User: The target is an STM3941 family protein from Salmonella enterica, possibly just one domain of it, and the binder is a nanobody.

Target sequence: SSDLEGVTLHTTRLPIVYWHEIDYVGERVSDNTPVLAVFVKDVELYCQRITNEKMRNNFLSLLNKHGSNRVMNISLNDLDYDSDELQDIFKMAVARNLEQ

Starting nanobody: DVQLVESGGGLVQPGGSLRLSCAASGRTSSTDSYGWFRQAPGKAREFVVAIRGGGGTDDAVSLEGRFTISRDNAKNTVYLQINSLRPEDTAVYYCASGFFVGPRYVSDPGFWNYWGQGTLVTVSS

Predicted complex (target, then binder):
């Protein structure tokens, strides 16, 4: 979901990604599952907000090993939206917040 | 999924103009971004121009503004206007769709989710 401060997935233990931390968001399709991929400007800074030390270290190591700043994949199907129109409203909200 | 079908390719003389069309169908949205790429024989697929759902456009600087993208949401169709054609513009032109916020990564083919089969443009010399 998205709100005034950023984007979060309540089904994960990942902390919110604040709008100001986001480098890029784009739709990716993998295995017929559309996701919004969220890329951050500074992966180490974001990961410092993961409270479980073991989880934080493992996640950061994986991202650094692959040279990736893609920290969150928001499955549009997992957002429990009933129609393509609701998914579009969410995507437009994300775009509006990032282009300001 | 999204299906993209390009049309309008053909043989043209240098200095001429051509308009390509890309008809989109399937799970499409006004938030979709569309782009045109081209591939000349023996070369990598090259970014030409893109248009985002919010209306912003991005073009390859090396093409000197000769390529203009537009869209008609009512017809679910995207157009590529090519002006002042040169022999080096000879290529297969591909339409692609995806979702982009701002211009980042639009020039990378790997960030586009759906592709058409392409339409051949030949500029005789």
């Amino acid at each position: 979901s998205s709100d005034l401060e950023g984007v979060t997935l309540h089904t994960t233990r990942l902390p919110i990604v604040y709008w100001h931390e986001i480098d890029y968001v784009g739709e990716r399709v993998s295995d017929n599952t559309p996701v919004l991929a969220v890329f951050v400007k500074d992966v180490e800074l974001y990961c410092q907000r993961i409270t479980n030390e073991k989880m934080r270290n493992n996640f950061l190591s994986l991202l650094n090993k692959h040279g990736s700043n893609r920290v969150m994949n928001i499955s549009l199907n997992d957002l429990d939206y009933d129609s393509d129109e609701l998914q579009d409203i969410f995507k437009m909200a994300v775009a509006r917040n990032l282009e300001q | 999924d999204v299906q993209l079908v390009e049309s309008g390719g053909g043989l043209v003389q240098p200095g001429g103009s051509l308009r390509l069309s890309c008809a989109a169908s399937g799970r499409t949205s006004s938030t979709d971004s569309y782009g045109w790429f081209r591939q000349a024989p023996g070369k990598a697929r090259e970014f030409v121009v893109a248009i985002r759902g919010g209306g912003g456009t991005d073009d390859a600087v090396s093409l000197e503004g000769r390529f203009t993208i537009s869209r008609d949401n009512a017809k679910n169709t995207v157009y590529l206007q090519i002006n002042s054609l040169r022999p080096e513009d000879t290529a297969v032109y591909y339409c692609a769709s995806g979702f982009f916020v701002g211009p980042r990564y639009v020039s990378d083919p790997g960030f586009w989710n759906y592709w058409g089969q392409g339409t051949l443009v030949t500029v005789s010399s």

What is the site like?

Advisor: It includes strand residues Asp23 to Val29, Pro34, Leu36 and Phe39, helical residues between Asp84 and Leu98, and loop residue Glu99. Numbering is sequential along each chain, not by an antibody scheme. All structures and outcomes here are computed predictions, with no lab measurement behind them.

User: The starting nanobody has no reliable placement on the target, so its contacts are unknown. Is complex formation favoured or disfavoured by R104P and F111L, both in its CDR3 loop?

Advisor: Disfavoured, by prediction. This variant cannot be placed reliably either, so no contacts explain the decline. The start remains the incumbent, the best design so far, on which each new variant is built.

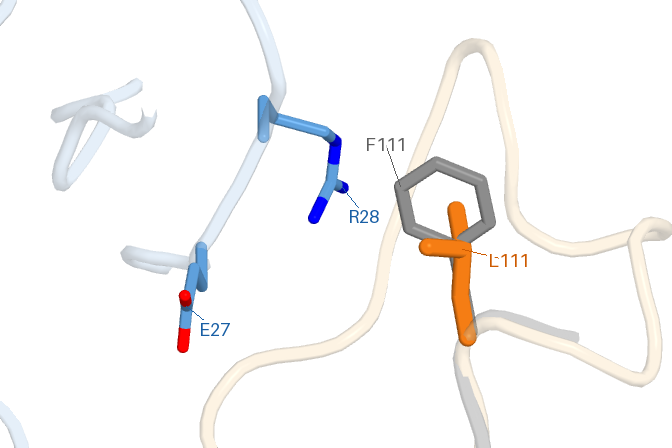
F111L near target Glu27 and Arg28, with the old binder laid onto the new pose, the old side chain gray, the new one orange and target residues blue. These views use one predicted model apiece and draw its polar contacts as dashes; the text counts only contacts that most of the models share.

User: In which direction does R104P push binding when paired with F100L, at another CDR3 position with unknown contacts?

Advisor: Upward, in the model, and both mutations enter the incumbent. A defined pose appears: binder Leu100 rests against target Val25, their backbones hydrogen-bonded, while binder Pro104 grazes target Asp23. The pair may help CDR3 lie along the strand.

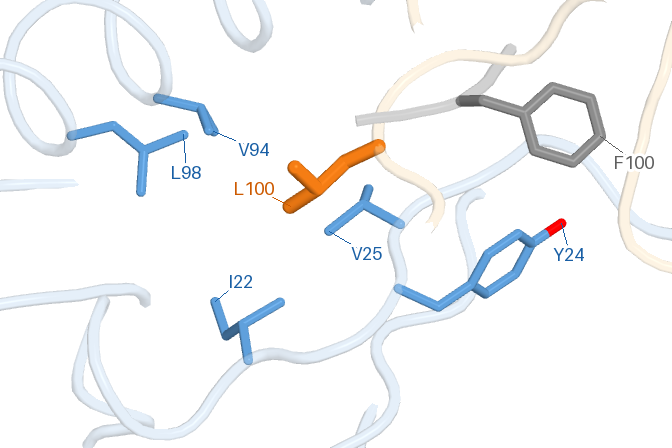
F100L with target Tyr24, Val25, Val94 and Leu98.

User: In this incumbent, CDR1's Thr31 lies against target Ala95, CDR2's Gly54 has no steady partner, and CDR3's Asn113 hydrogen-bonds to the backbone of target Glu27. True or false: T31V, G54N and N113L together would favour binding.

Advisor: False; they are predicted to disfavour it strongly, and the incumbent stays. The pose becomes uncertain. Two polar side chains at the interface turn hydrophobic, but no single mutation can be blamed.

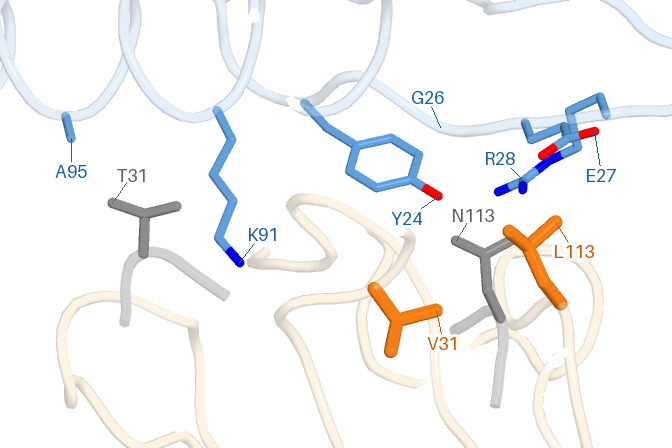
N113L and T31V with target Glu27, Arg28, Lys91 and Ala95.

User: CDR3's Pro103 grazes target Asp23, while its Tyr105 contacts target Asp23, Tyr24 and Phe39 and hydrogen-bonds to Asn69. Are P103R and Y105P likely to hurt the interaction?

Advisor: No, they are predicted to help greatly, and this variant becomes the incumbent. The pose shifts. Binder Arg103, Val101 and Phe99 now make backbone hydrogen bonds with target Asp23, Val25 and Glu27, respectively. Binder Pro105 sits against target Tyr24, and binder Thr31 gains target Met92.

The pattern resembles antiparallel strand pairing. Proline lacks a backbone NH, so replacing it at 103 may permit that pairing, while prolines at 104 and 105 may stiffen the adjoining stretch. The two mutations' contributions cannot be separated.

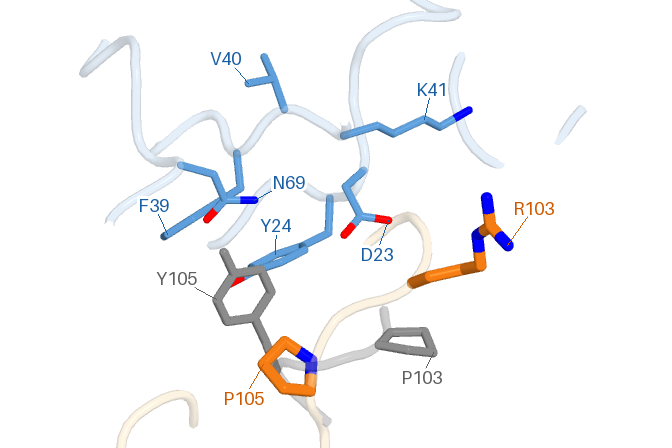
Y105P and P103R with target Asp23, Tyr24, Phe39 and Asn69.

User: CDR1's Arg27 forms salt bridges with target Asp84 and Asp88, and CDR3's Phe99 nestles against target Glu27, Leu36 and Lys91. Should I expect R27Y and F99I to boost binding?

Advisor: No, expect a steep decline, with no dependable pose. Giving up both a positive charge beside acidic residues and a well-packed ring may be too costly. Neither mutation is kept.

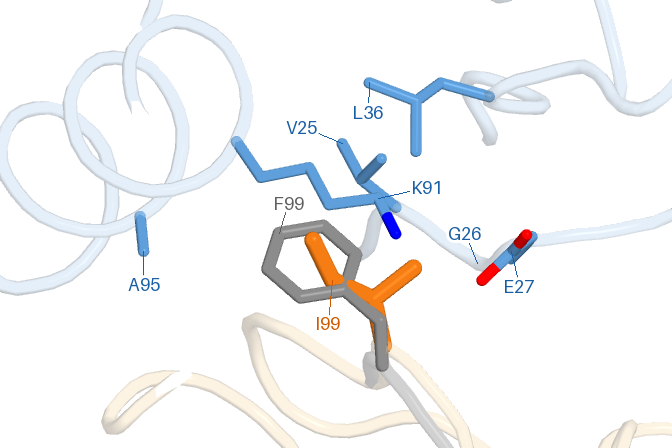
F99I with target Glu27, Leu36 and Lys91.

User: Binder Val101 touches target Val25, Ala95 and Leu98, and binder Pro104 leans on target Tyr24. Do V101S and P104A favour or disfavour complex formation?

Advisor: Neither; predicted formation is about the same, so the incumbent stays. Binder Ser101 keeps the backbone bond to target Val25 and hydrogen-bonds to Glu99, while binder Ala104 still meets target Tyr24. New polar contacts, including a salt bridge from binder Arg52 to target Glu99, may offset the lost hydrophobic packing.

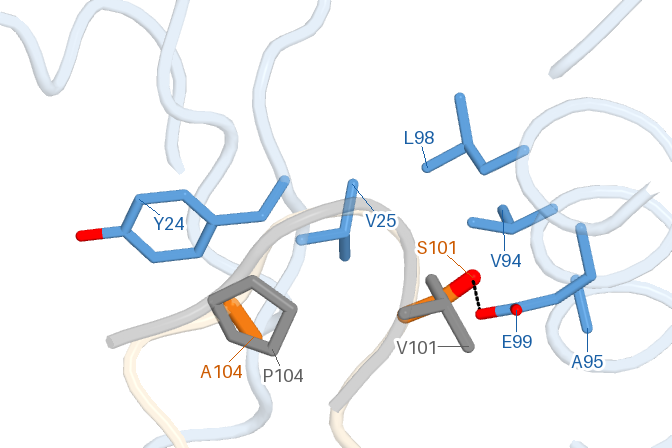
V101S and P104A with target Tyr24, Val25, Leu98 and Glu99.

User: CDR2's Asp58 has no steady contact, binder Pro104 meets target Tyr24, and binder Asn113 bonds to the backbone of target Glu27. Which way do D58S, P104R and N113F push binding?

Advisor: Sharply downward, by prediction. Binder Ser58 still has no partner, Arg104 only brushes target Asp23, and binder Phe113 covers target Glu27, Arg28 and Val29. Binder Asp32 also comes close to the like-charged target Glu27. That repulsion and the lost Tyr24 contact may outweigh the new packing.

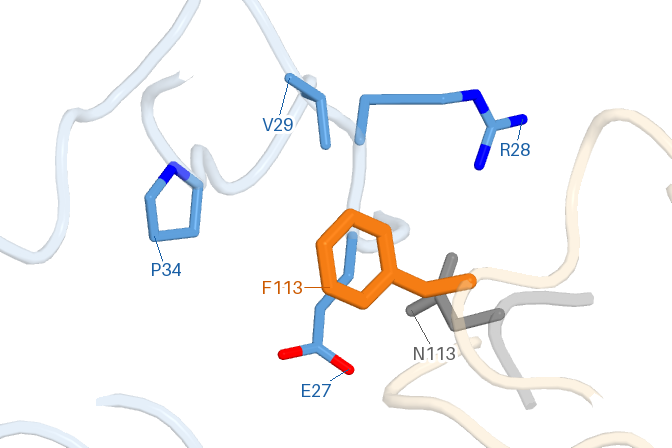
N113F with target Glu27, Arg28, Val29 and Pro34.

User: Binder Phe99 packs between target Leu36 and Lys91, and binder Arg103 pairs with the backbone of target Asp23. Are F99R and R103S likely to hurt?

Advisor: Yes, severe harm is predicted, and the nanobody has no clear placement. Both new residues could still form backbone bonds, which points to the side chains. Arginine plausibly suits a spot between leucine and lysine poorly, though R103S may contribute.

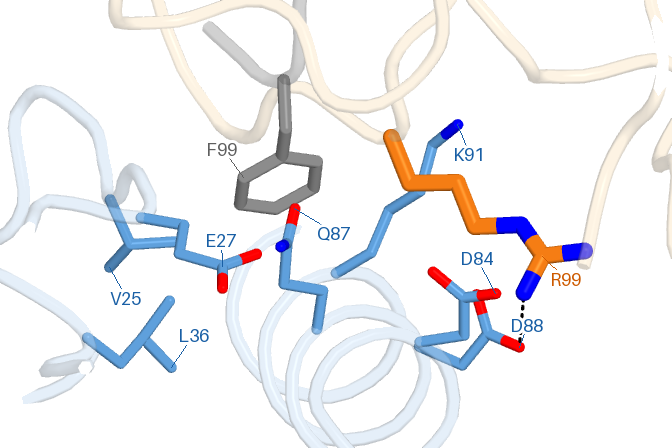
F99R with target Glu27, Leu36, Asp88 and Lys91.

User: In CDR3, Leu100 skims target Val25 and Gly26, Val101 contacts target Val25, Ala95 and Leu98, and Phe111 lies against target Tyr24, Arg28 and Phe39. True or false: L100T, V101L and F111G would favour binding.

Advisor: False; modelled binding falls a long way, leaving no trustworthy pose. Glycine removes the whole side chain at 111, a plausible cause, although this variant does not isolate it.

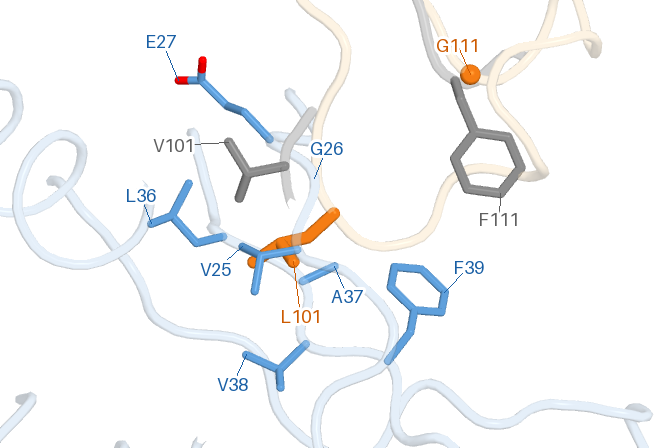
V101L and F111G, laid onto the earlier design's pose, with target Val25, Gly26 and Phe39.

User: Binder Arg27 pairs with target Asp84 and Asp88, and binder Pro105 rests on target Tyr24. Should I expect a boost from R27T and P105V?

Advisor: No, expect a large drop. The pose is unresolved, so I can only infer that the lost charge, a looser CDR3, or both are responsible.

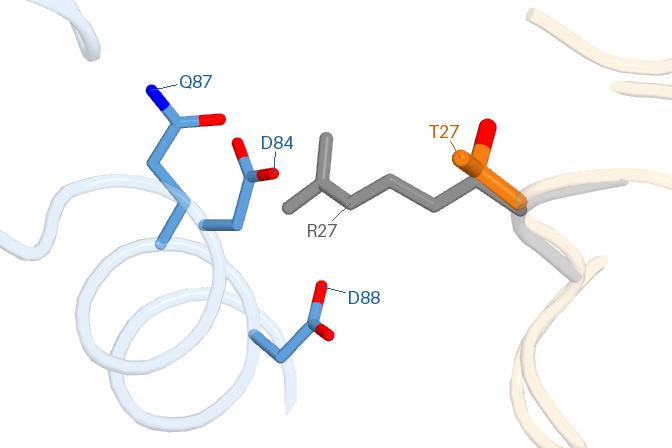
R27T, laid onto the earlier design's pose, with target Asp84, Gln87 and Asp88.

User: Binder Leu100 makes only glancing contact, whereas Phe111 engages target Tyr24, Arg28 and Phe39. Is the complex favoured or disfavoured by L100H and F111Q?

Advisor: Strongly disfavoured, in the prediction. Binder His100 brushes target Val25 and Glu99. Binder Gln111 hydrogen-bonds to target Arg28 but loses the ring's packing, suggesting that a polar contact is a poor substitute beside the target's aromatic residues. His100 may share the blame.

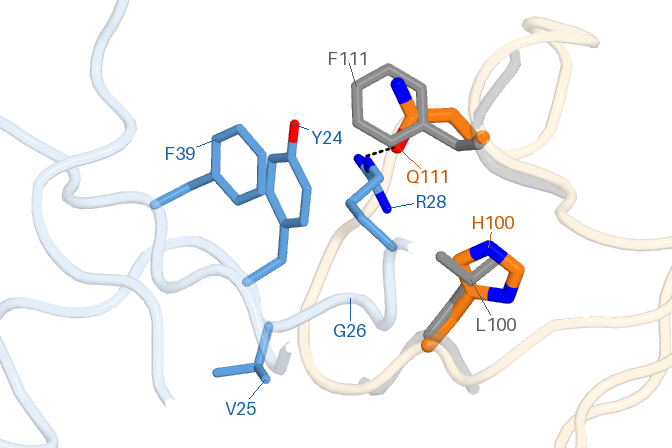
F111Q and L100H with target Tyr24, Val25, Arg28 and Phe39.

User: Binder Arg27 bridges target Asp84 and Asp88, and binder Val101 sits among target Val25, Ala95 and Leu98. In which direction do R27H and V101M push binding?

Advisor: Nowhere much; predicted binding stays put, as does the incumbent. Binder His27 hardly reaches target Asp84, while binder Met101 keeps the backbone bond and contacts target Ala95 and Leu98. Binder Arg103 gains a salt bridge with target Asp23. The salt bridges from position 27 thus seem dispensable here, perhaps through compensation.

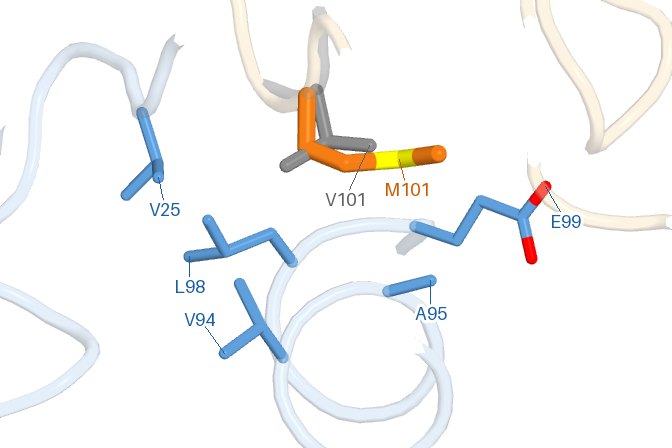
V101M with target Val25, Ala95 and Leu98.

User: In CDR3, Phe99 contacts target Glu27, Leu36 and Lys91, Gly102 skims target Asp23, Tyr24 and Leu98, and Pro104 meets target Tyr24. True or false: F99K, G102I and P104V would favour binding.

Advisor: False; a large loss is computed, with no settled pose. Lysine at 99 would put a positive charge near target Lys91, and isoleucine at 102 could crowd the paired strands, but neither explanation is tested alone.

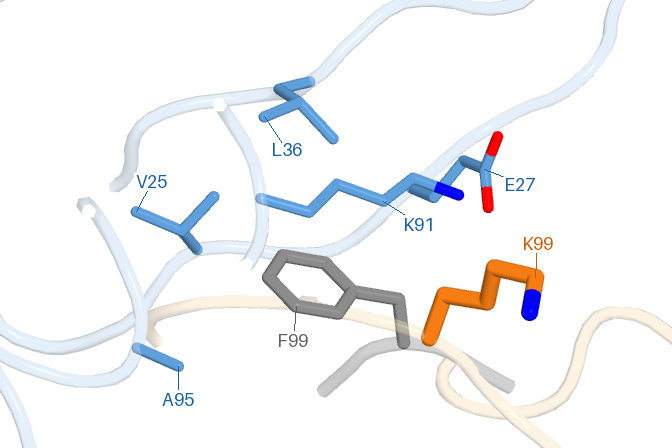
F99K, laid onto the earlier design's pose, with target Glu27, Leu36 and Lys91.

User: Binder Gly102 lightly touches that same patch, and Pro105 rests on target Tyr24. Are G102P and P105T likely to hurt the interaction?

Advisor: Yes, badly, according to the prediction, which gives no reliable placement. Glycine allows backbone angles that proline forbids, and threonine relaxes the constraint at 105, so the loop may lose its matching shape.

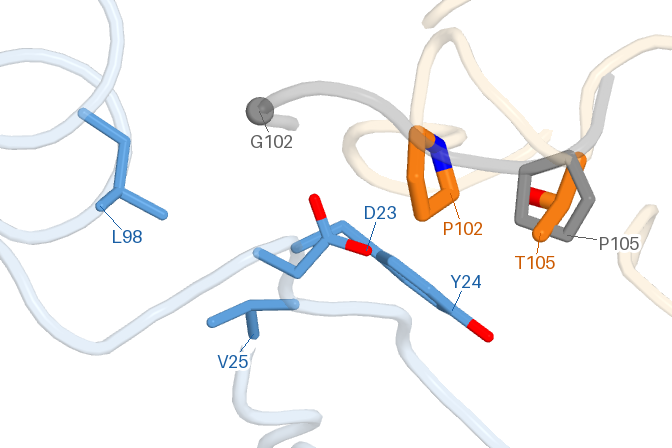
G102P and P105T, laid onto the earlier design's pose, with target Asp23, Tyr24, Val25 and Leu98.

User: Binder Gly102 and Pro105 both border target Tyr24, and the backbone of binder Gly110 hydrogen-bonds to target Arg28. Should I expect G102T, P105M and G110R to boost binding?

Advisor: No, expect a major decline and an uncertain pose. Replacing two glycines and a proline could reshape CDR3, and binder Arg110 might repel target Arg28.

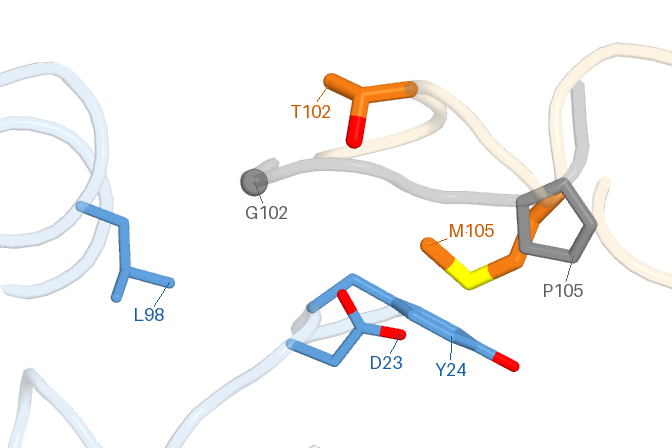
P105M and G102T, laid onto the earlier design's pose, with target Asp23, Tyr24 and Leu98.

User: The binder's Arg27 engages target Asp84 and Asp88, its Leu100 grazes the strand, and its Pro105 meets target Tyr24. Do R27N, L100V and P105V favour or disfavour the complex?

Advisor: They heavily disfavour it in the model. Binder Asn27 only brushes target Asp84, and binder Val100 remains peripheral. Binder Val105 still contacts target Tyr24, but neighbouring Pro104 no longer does. Since the R27H variant tolerates losing the salt bridges, altered loop geometry is a reasonable suspect.

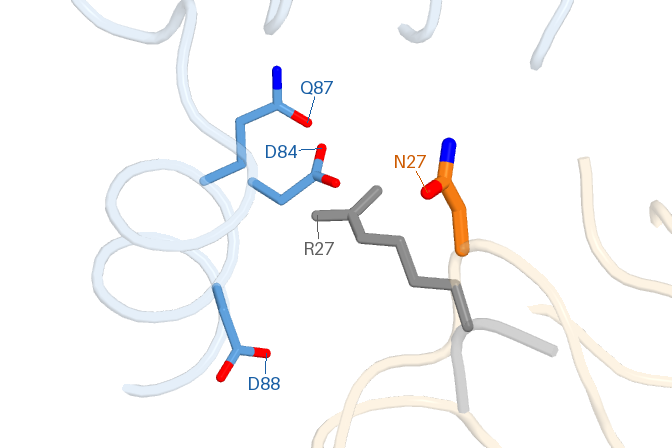
R27N with target Asp84, Gln87 and Asp88.

User: Binder Val101 pairs with the backbone of target Val25, and binder Phe111 contacts target Tyr24, Arg28 and Phe39. Which way do V101P and F111Y push binding?

Advisor: Far downward, by prediction, with no dependable pose. Unlike valine, serine or methionine, proline at 101 cannot donate a backbone hydrogen bond, which may disrupt strand pairing. The added hydroxyl at 111 could also matter.

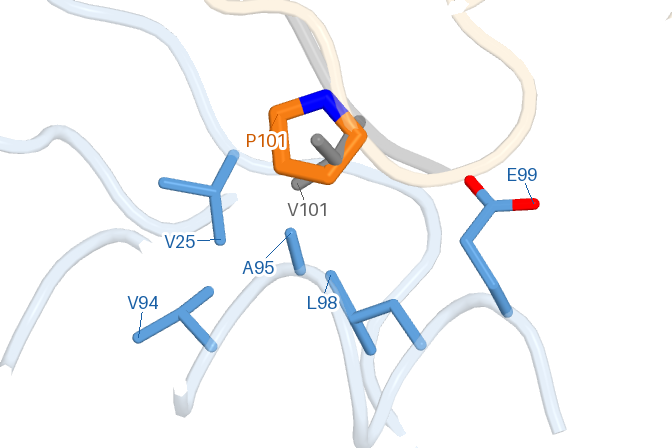
V101P with target Val25, Ala95 and Leu98.

User: In CDR3, Phe99 sits against target Leu36 and Lys91, Leu100 skims target Val25 and Gly26, and Pro105 meets target Tyr24. True or false: F99Y, L100N and P105G would favour binding.

Advisor: False; expected binding is much poorer, and the placement is unclear. Burying a hydroxyl at 99 could be costly, and glycine at 105 could loosen the loop, but there are no contacts to confirm either idea.

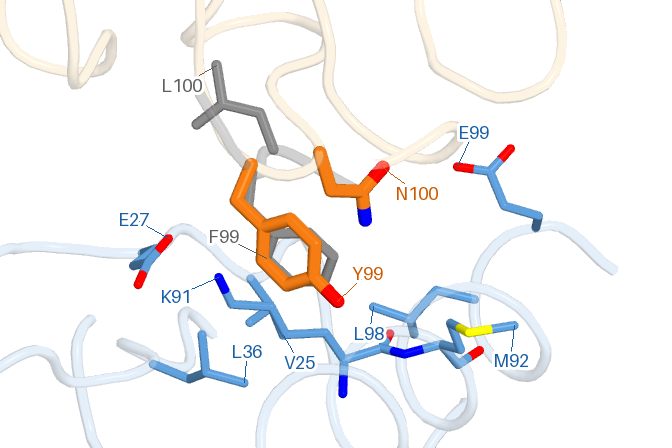
F99Y and L100N, laid onto the earlier design's pose, with target Val25, Glu27, Leu36 and Lys91.

User: CDR1's Ser29 and CDR2's Gly54 lack steady contacts, while binder Asn113 bonds to the backbone of target Glu27. Are S29N, G54N and N113L likely to hurt?

Advisor: No, they are predicted to help, and all three join the incumbent. The binder's Asn29 grazes target Asp88 and Met92, its Asn54 rests against target Glu99, and its Leu113 lies along target Glu27 and Arg28. Binder Asp108 also gains a salt bridge with target Arg28. This broader contact may repay the lost hydrogen bond.

G54N and N113L also appear in the much poorer variant with T31V. That casts suspicion on T31V, although CDR3 differs between the two backgrounds.

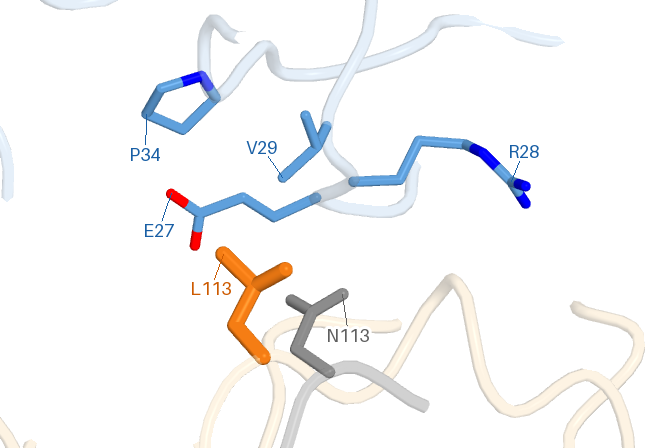
N113L with target Glu27, Arg28, Val29 and Pro34.

User: Which design is best overall?

Advisor: That latest variant, carrying S29N, G54N, F100L, P103R, R104P, Y105P and N113L. Its predicted binding is far better than the start's, though confidence in the interface is only moderate.

Final sequence: DVQLVESGGGLVQPGGSLRLSCAASGRTNSTDSYGWFRQAPGKAREFVVAIRGNGGTDDAVSLEGRFTISRDNAKNTVYLQINSLRPEDTAVYYCASGFLVGRPPVSDPGFWLYWGQGTLVTVSS

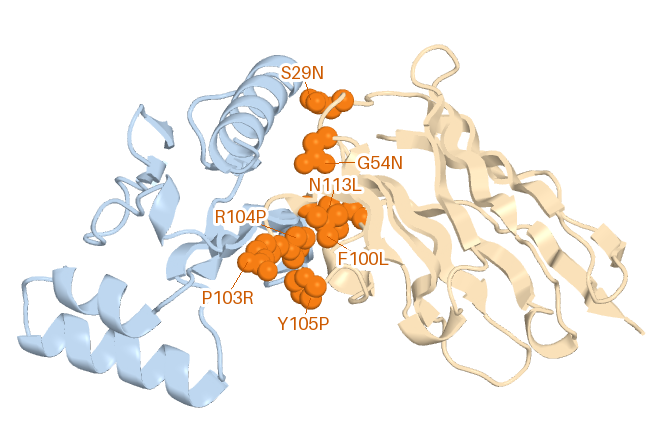
The whole final complex, with the target pale blue, the binder pale orange and side chains that differ from the start as orange spheres.

User: What does this target want from a binder?

Advisor: The predictions favour a CDR3 whose backbone at 99, 101 and 103 pairs with target Glu27, Val25 and Asp23. Around that pairing, they favour phenylalanine at binder 99, against target Leu36, Lys91 and Val94, and at binder 111, against target Tyr24, Arg28 and Phe39. Binder Gly102 and Pro105 appear to support the loop's shape. Position 101 is more forgiving, accepting valine, serine or methionine in the combinations tried, and 104 accepts proline or alanine.

At the edges, the favoured design sets binder Thr31 against target Met92 and Ala95, binder Asn54 against target Glu99, and binder Asp108 and Leu113 by target Arg28. Binder Arg27 complements target Asp84 and Asp88 but seems replaceable in some settings.

The predictions argue against charged residues at 99, loss of the ring at 111, proline at 101 through 103, larger residues at 102, and replacing Pro105. Because every variant combines mutations, these preferences for individual positions remain inferences.